Side-chain edits in a minibinder against TsaE

A phenylalanine set among acidic residues and tyrosines marks this site on the tRNA threonylcarbamoyladenosine biosynthesis protein TsaE from Bacteroidota, the target of an 89-residue minibinder. All structures and binding outcomes described here are computer predictions, not measurements.

Target sequence: MSSYKAYSEQELKTIASALIQDFRDQKVILFYGEMGVGKTTLIKVICKQLGVEEVTNSPTFSIINEYLSTTNESIYHFDFYRIEKEAEVFDLGYEDYFYSGNYCFVEWPEKIPNLLPNNSVKVNIVQDEENNRIISVVP

Starting binder: SPEEASREREEMARRVVAVFAKYLPDIAGPLARGLERANARALAAGSSSRNFGFPEQIKNYLENLIAQKWDEMSPEDRAVIREFLRFLE

The two are predicted to dock like this:
Amino acid sequence: MSSYKAYSEQELKTIASALIQDFRDQKVILFYGEMGVGKTTLIKVICKQLGVEEVTNSPTFSIINEYLSTTNESIYHFDFYRIEKEAEVFDLGYEDYFYSGNYCFVEWPEKIPNLLPNNSVKVNIVQDEENNRIISVVP
Amino acid sequence: SPEEASREREEMARRVVAVFAKYLPDIAGPLARGLERANARALAAGSSSRNFGFPEQIKNYLENLIAQKWDEMSPEDRAVIREFLRFLE
Repeated sequence: MSSYKAYSEQELKTIASALIQDFRDQKVILFYGEMGVGKTTLIKVICKQLGVEEVTNSPTFSIINEYLSTTNESIYHFDFYRIEKEAEVFDLGYEDYFYSGNYCFVEWPEKIPNLLPNNSVKVNIVQDEENNRIISVVP
Repeated sequence: SPEEASREREEMARRVVAVFAKYLPDIAGPLARGLERANARALAAGSSSRNFGFPEQIKNYLENLIAQKWDEMSPEDRAVIREFLRFLE
């Protein structure tokens, strides 16, 4: 379990690099935290560190966005906020992405608790009393 | 043959979805599409096995749903489920 404290957005680049090392060989990364805590911002920085040069956005309406790294590897960004019943992810073919061997960065993974892979990494983001971000990684 | 296995998986899918529609109607539609996708993947891979090829987590998910309704199912519906479970092995 690793833990980091971000006092500003500038520190996210350093934290993202450390997080990527904490992922080791795991590709499905689950981001937990309240609305507005910074999950999407952190994912954008991680994607940048992995070589995504295009503009990245949360796929809240599309549910899944695909990006290409500079090495032409796919990176998938999921946002399950709008999922009402977890079985809906079968309509998306989510298993084709989660078991692809490519990075999957997942917001709102608590919407599909029974369909998450066993070999995922959990990233928790919380605010402290001074509005700093505490980012913890549970493999 | 891969085509014969695909037809067997398709028929099993229709039968099991009909059972889910009785006891777990909210799941039946998404399950039907998930089985269709799994069948297409197995066919594209050239599989002659009846196995749908689901990851263990999805197999466990389906087994847990079945367990929730098992005591309510008729003997006929249970027989369909038992056959379906062999397509997950």

On binder helix 2, Asp26 forms a salt bridge with target Lys85, Arg33 with Asp91, and Arg41 with Glu95 and Asp96. Binder Pro55 in the following loop, and Gln57, Ile58 and Tyr61 on helix 3, cover a more hydrophobic surface that includes target Phe90, Tyr94, Tyr99 and Leu115. Throughout, residues numbered 85 or higher are the target's. Each variant is made from the current lead, initially the starting binder, and compared with it.

If Arg33His+Arg37Gln is introduced, predicted binding is severely impaired. In the lead, binder Arg33 pairs with target Asp91, while Arg37 hydrogen-bonds to the Phe90 backbone and rests against Gly93. The variant cannot be placed reliably on the target. Shorter, largely neutral side chains probably suit this acidic patch poorly, although the two effects cannot be separated.

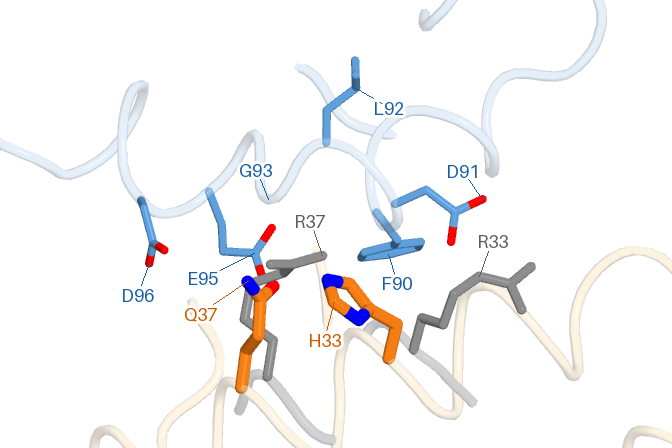
Arg33His+Arg37Gln near target Phe90, Asp91 and Gly93, with old side chains gray, new ones orange and target residues blue. In every panel, a dashed line is a polar contact in that particular model; the text goes by what most predictions agree on, which may be fewer bonds.

What Tyr61Ile does to modelled binding is reduce it sharply. The tyrosine on helix 3 lies against target Glu86, Phe90, Asn114 and Leu115, and without it no convincing complex emerges. A smaller, branched side chain probably cannot span the surface that the ring covers.

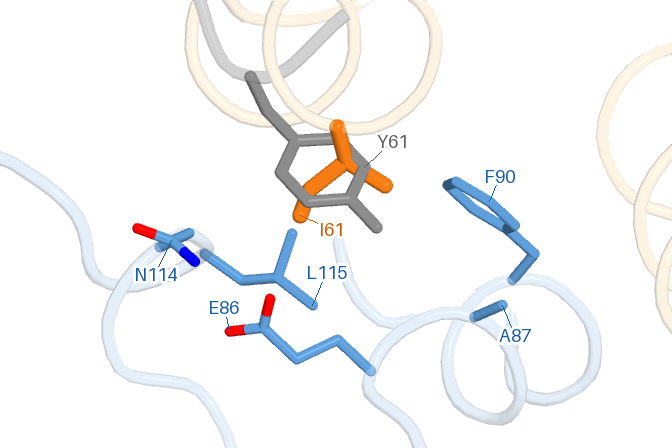
Tyr61Ile beside target Glu86, Phe90, Asn114 and Leu115.

The predicted effect of Arg33Asp+Pro55Ile is strongly negative. The edits replace the binder's partners for target Asp91 and Tyr99, leaving the binding mode uncertain. Aspartate may repel Asp91, and losing proline may loosen the loop before helix 3.

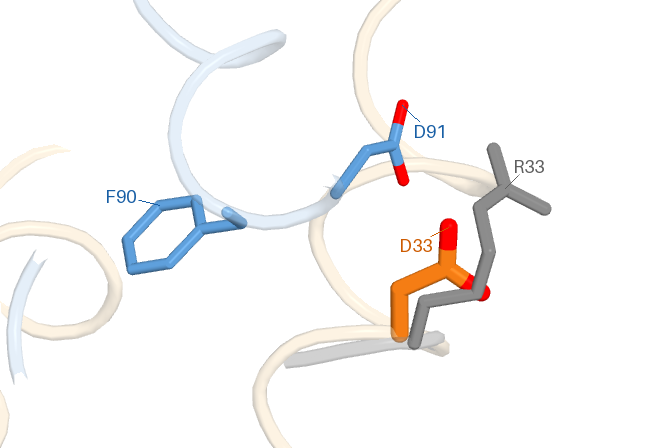
Arg33Asp near target Phe90 and Asp91, with the variant superimposed on the earlier design's pose.

The Asp26Thr+Arg33Trp variant is expected to bind the target worse. The salt bridges from these helix 2 positions disappear: Thr26 only grazes target Lys85, as Trp33 does Asp91. Lost charge pairing is the likely cause, with each edit's share unknown.

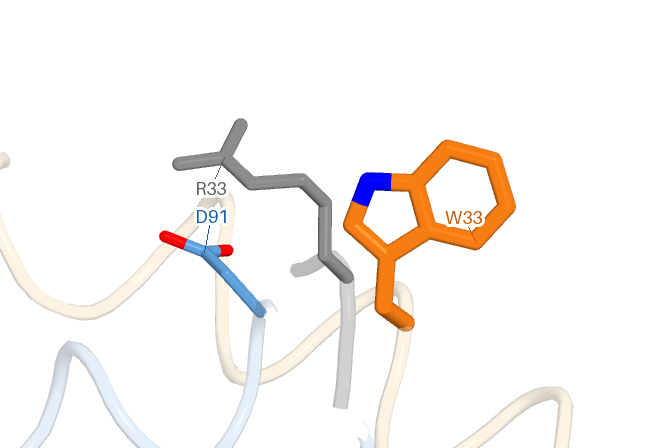
Arg33Trp beside target Asp91.

Swap in Gln57Phe and the design ends up a weaker binder in the prediction. Binder Gln57 hydrogen-bonds to target Tyr99 and contacts Pro117 and Asn118. Phenylalanine instead lies against Tyr94, Leu115, Leu116 and Pro117, while binder Ile58 loses contact with Tyr94. The bulky ring may be crowding out its neighbour.

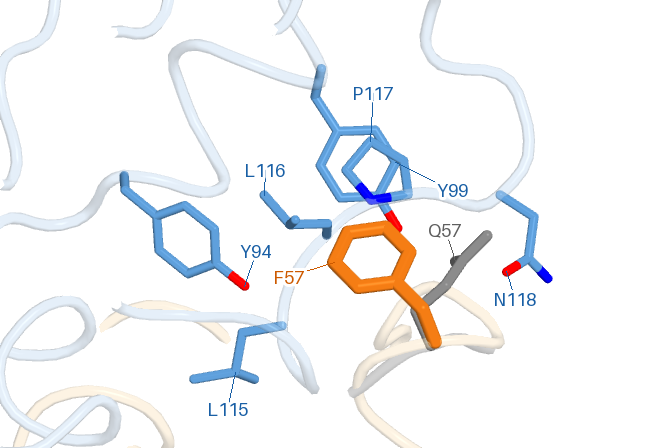
Gln57Phe among target Tyr94, Tyr99 and Leu115 through Asn118.

If Val17Thr+Gln57Leu is introduced, predicted binding improves, and this variant becomes the current lead. Leu57 gives up the hydrogen bond to target Tyr99 for hydrophobic contact with Leu115 and Leu116. On helix 2, binder Ile27, Pro30 and Leu31 gain contacts with Ala87, Glu88 and Phe90, respectively. Position 17 on helix 1 has no persistent target contact in either form, so leucine is the likelier contributor, though it is not tested alone.

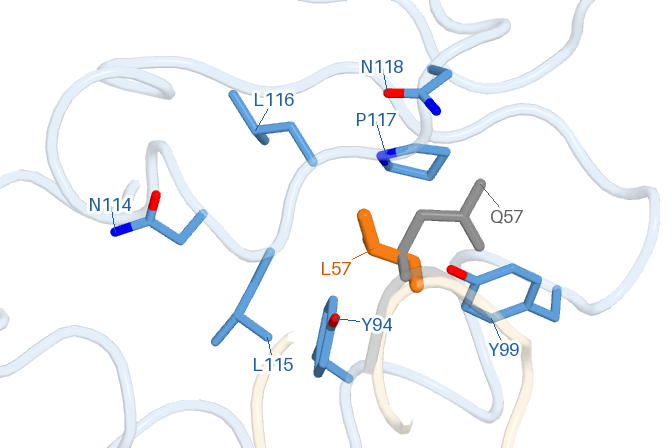
Gln57Leu near target Tyr99, Leu115 and Leu116.

What Ile27Met+Arg41His does to computed binding is reduce it greatly. In the lead, binder Ile27 touches target Ala87, and Arg41 forms salt bridges with Glu95 and Asp96. The variant has no dependable placement. Histidine is probably too short and too weakly charged to serve that acidic pair, but this variant alone cannot assign the loss.

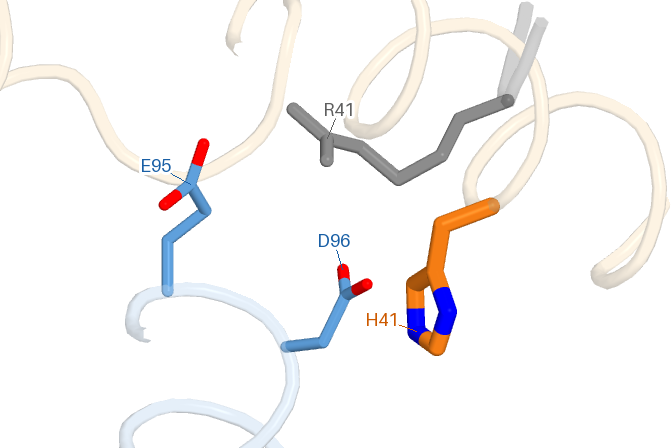
Arg41His beside target Glu95 and Asp96.

The effect of Pro55Ser on predicted binding is strongly negative. The loop proline rests on target Tyr99, and with serine no well-defined complex is found. A small polar residue plausibly sacrifices both nonpolar contact with the ring and proline's restraint on the backbone.

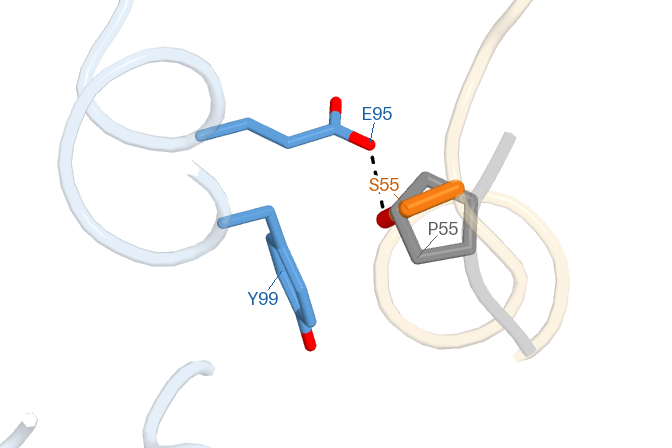
Pro55Ser near target Glu95 and Tyr99.

The Leu57Asn variant is predicted to bind better and becomes the current lead. In place of leucine's packing, asparagine hydrogen-bonds to target Tyr99 and to the backbone of Leu115 and Leu116. Its short amide seems well matched to the polar groups of this target loop, enough to outweigh the lost contact between binder Ile58 and Glu95.

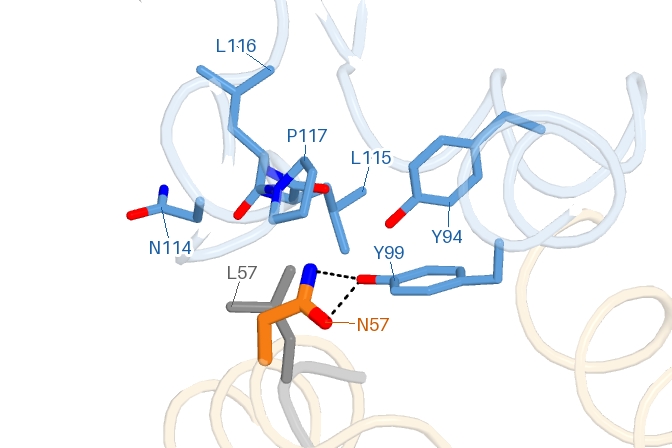
Leu57Asn beside target Tyr99, Leu115 and Leu116.

Swap in Ile27Asn+Gly34Ala+Ile58Gln and the modelled result is a far weaker binder. Binder Ile27 lies against target Lys85 and Ala87, whereas Asn27 scarcely reaches Ala87. Ala34 meets Phe90 more fully than glycine does, and Gln58 keeps contact with Phe90 and Tyr94 while adding a hydrogen bond to Glu95. Elsewhere contacts are both gained and lost, with binder Leu31 leaving Phe90 and Asn57 losing its bond to Leu116. These exchanges do not explain so large a drop; burying polar amides where isoleucines sat may be costly.

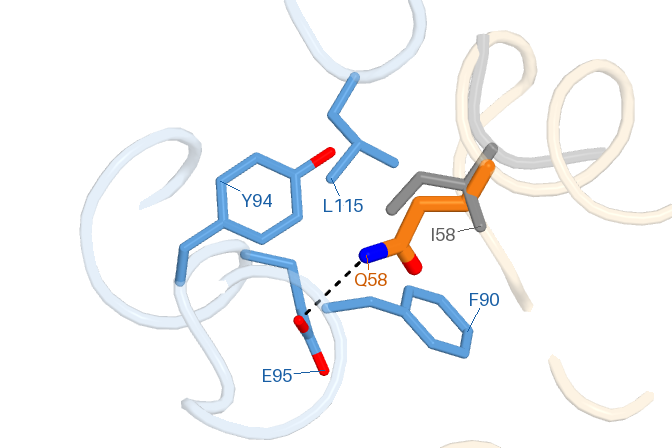
Ile58Gln among target Phe90, Tyr94, Glu95 and Leu115.

If Pro55Val is introduced, predicted binding is impaired. Valine still sits against target Tyr99, so the contacts offer no explanation. The loss is milder than with serine in an earlier lead, suggesting that nonpolar contact does part of the job and proline's rigid ring the rest.

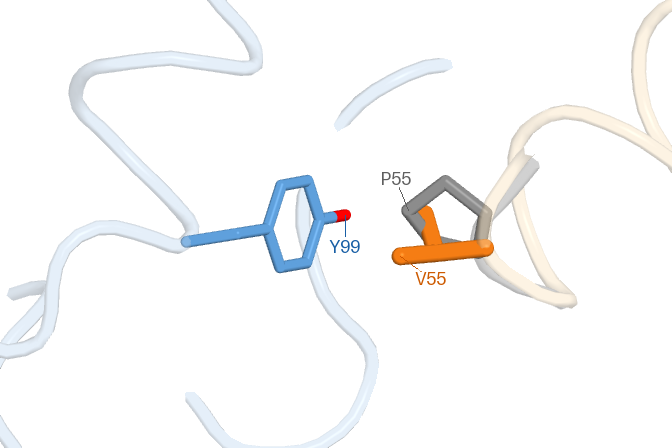
Pro55Val beside target Tyr99.

What Ile27Met+Asn57Glu does to expected binding is improve it, and both edits are carried forward. Met27 keeps contact with target Ala87 and exchanges Lys85 for Phe90, a suitable partner for a flexible nonpolar chain. Glu57 retains the hydrogen bond to Tyr99 but shifts along the target loop, touching Pro117 and bonding to the side chain and backbone of Asn118. Binder Ile58 regains Glu95, while Asp26, Pro30 and Leu31 lose some packing. Neither edit can be credited alone, but methionine's presence here points to Arg41His as the main liability in Ile27Met+Arg41His.

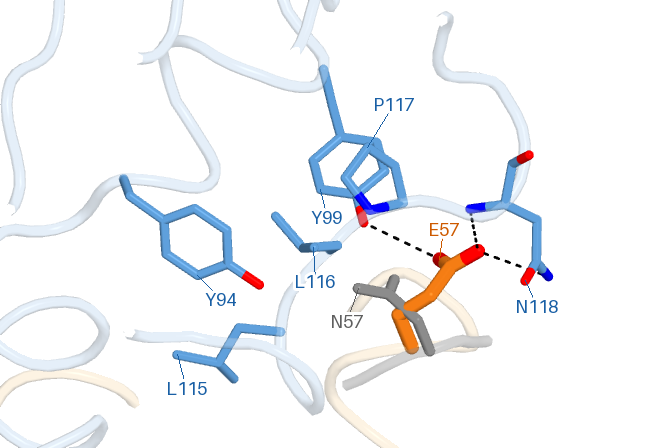
Asn57Glu near target Tyr99, Pro117 and Asn118.

The computed effect of Leu43Arg+Glu57Val+Glu63Arg is positive, making this variant the current lead. Val57 trades glutamate's hydrogen bonds for compact packing against target Leu115 and Leu116. Binder positions 43 on helix 2 and 63 on helix 3 make no lasting target contact before or after. All three edits make the binder's net charge more positive, which may suit this acidic site, so the gain need not be due to valine's packing.

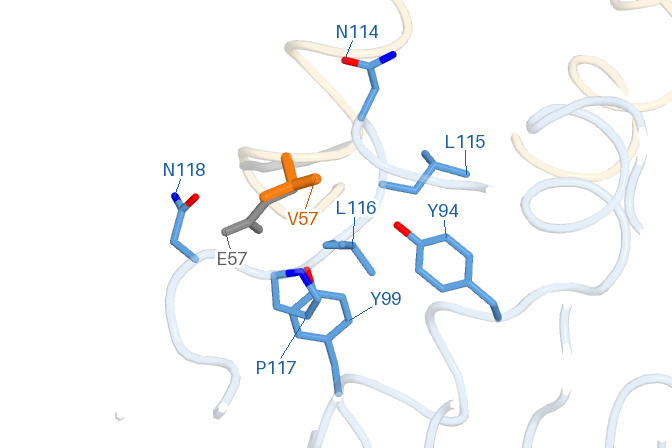
Glu57Val near target Tyr99, Leu115, Leu116 and Asn118.

The Arg33Met variant is predicted to bind far worse. Methionine cannot form the salt bridge and only brushes target Asp91. Despite some new packing elsewhere, binder Phe54 also loses contact with Phe90, and Tyr61 its hydrogen bond to the Ala87 backbone. This edit isolates position 33 and suggests that a long side chain is insufficient without the charge.

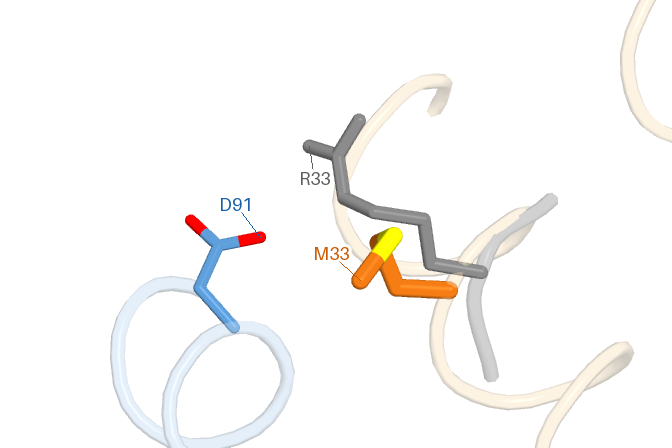
Arg33Met beside target Asp91.

Swap in Leu31Arg+Arg37Met+Ile58Met and the design is expected to be a much weaker binder. In the lead, binder Leu31 lightly touches target Phe90, Arg37 bonds to the Phe90 backbone and pairs with Glu95, and Ile58 fits against Phe90, Tyr94 and Glu95. The variant yields no trustworthy arrangement. Losing arginine's polar bonds, putting a charge near Phe90 and reshaping position 58 could each contribute.

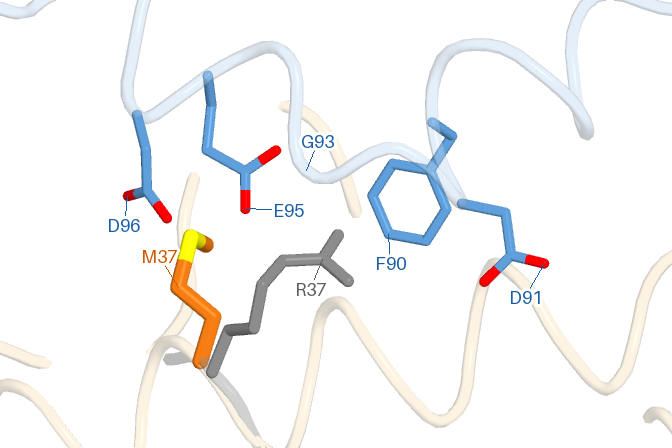
Arg37Met near target Phe90, Gly93 and Glu95, with the variant superimposed on the earlier design's pose.

If Met27Trp is introduced, predicted binding is essentially unchanged, and the lead keeps methionine. Tryptophan contacts the same target residues, Ala87 and Phe90. Binder Tyr61 moves its hydrogen bond from the Ala87 backbone to Glu86 and trades contact with Phe90 for Asn114, changes that apparently balance.

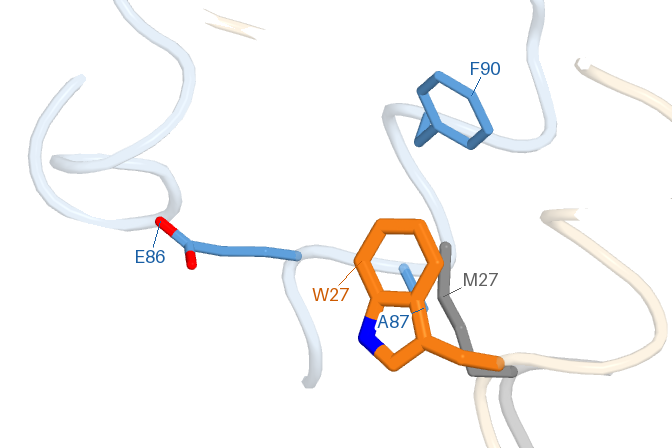
Met27Trp near target Glu86, Ala87 and Phe90.

The best design overall is the starting binder with Val17Thr+Ile27Met+Leu43Arg+Gln57Val+Glu63Arg. It is predicted to bind far better than the start, through a confidently modelled interface.

Final binder: SPEEASREREEMARRVTAVFAKYLPDMAGPLARGLERANARARAAGSSSRNFGFPEVIKNYLRNLIAQKWDEMSPEDRAVIREFLRFLE

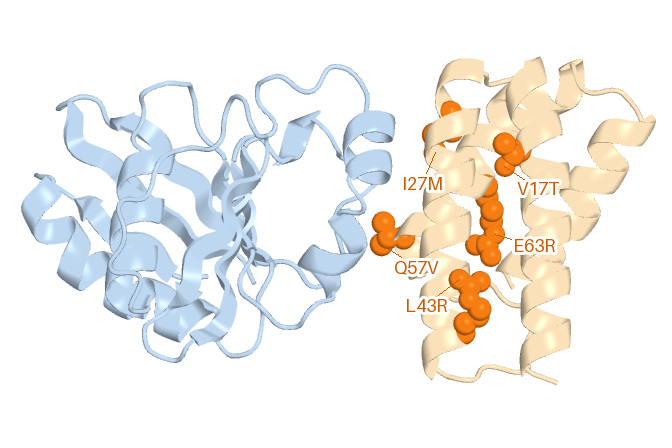
The final complex, with the target pale blue, the binder pale orange and side chains that differ from the start as orange spheres.

The predictions favor a binder that combines charge pairing with nonpolar cover around target Phe90. On helix 2, they favor arginines at 33, 37 and 41, facing target Asp91, Glu95 and Asp96, with the most direct evidence for Arg33; Asp26 remains paired with Lys85. They also favor proline at binder position 55 against Tyr99, tyrosine at 61 and, on evidence from combined edits, isoleucine at 58. Position 27 accepts large nonpolar side chains, with methionine and tryptophan about equal.

Binder position 57 can engage the target loop through either hydrogen bonds or compact packing: asparagine outperforms leucine in a direct comparison, and valine appears in the best design. The predictions argue against phenylalanine there, against replacing Pro55 or shrinking Tyr61, and against combinations that remove the interface arginines or put polar side chains at 27 and 58.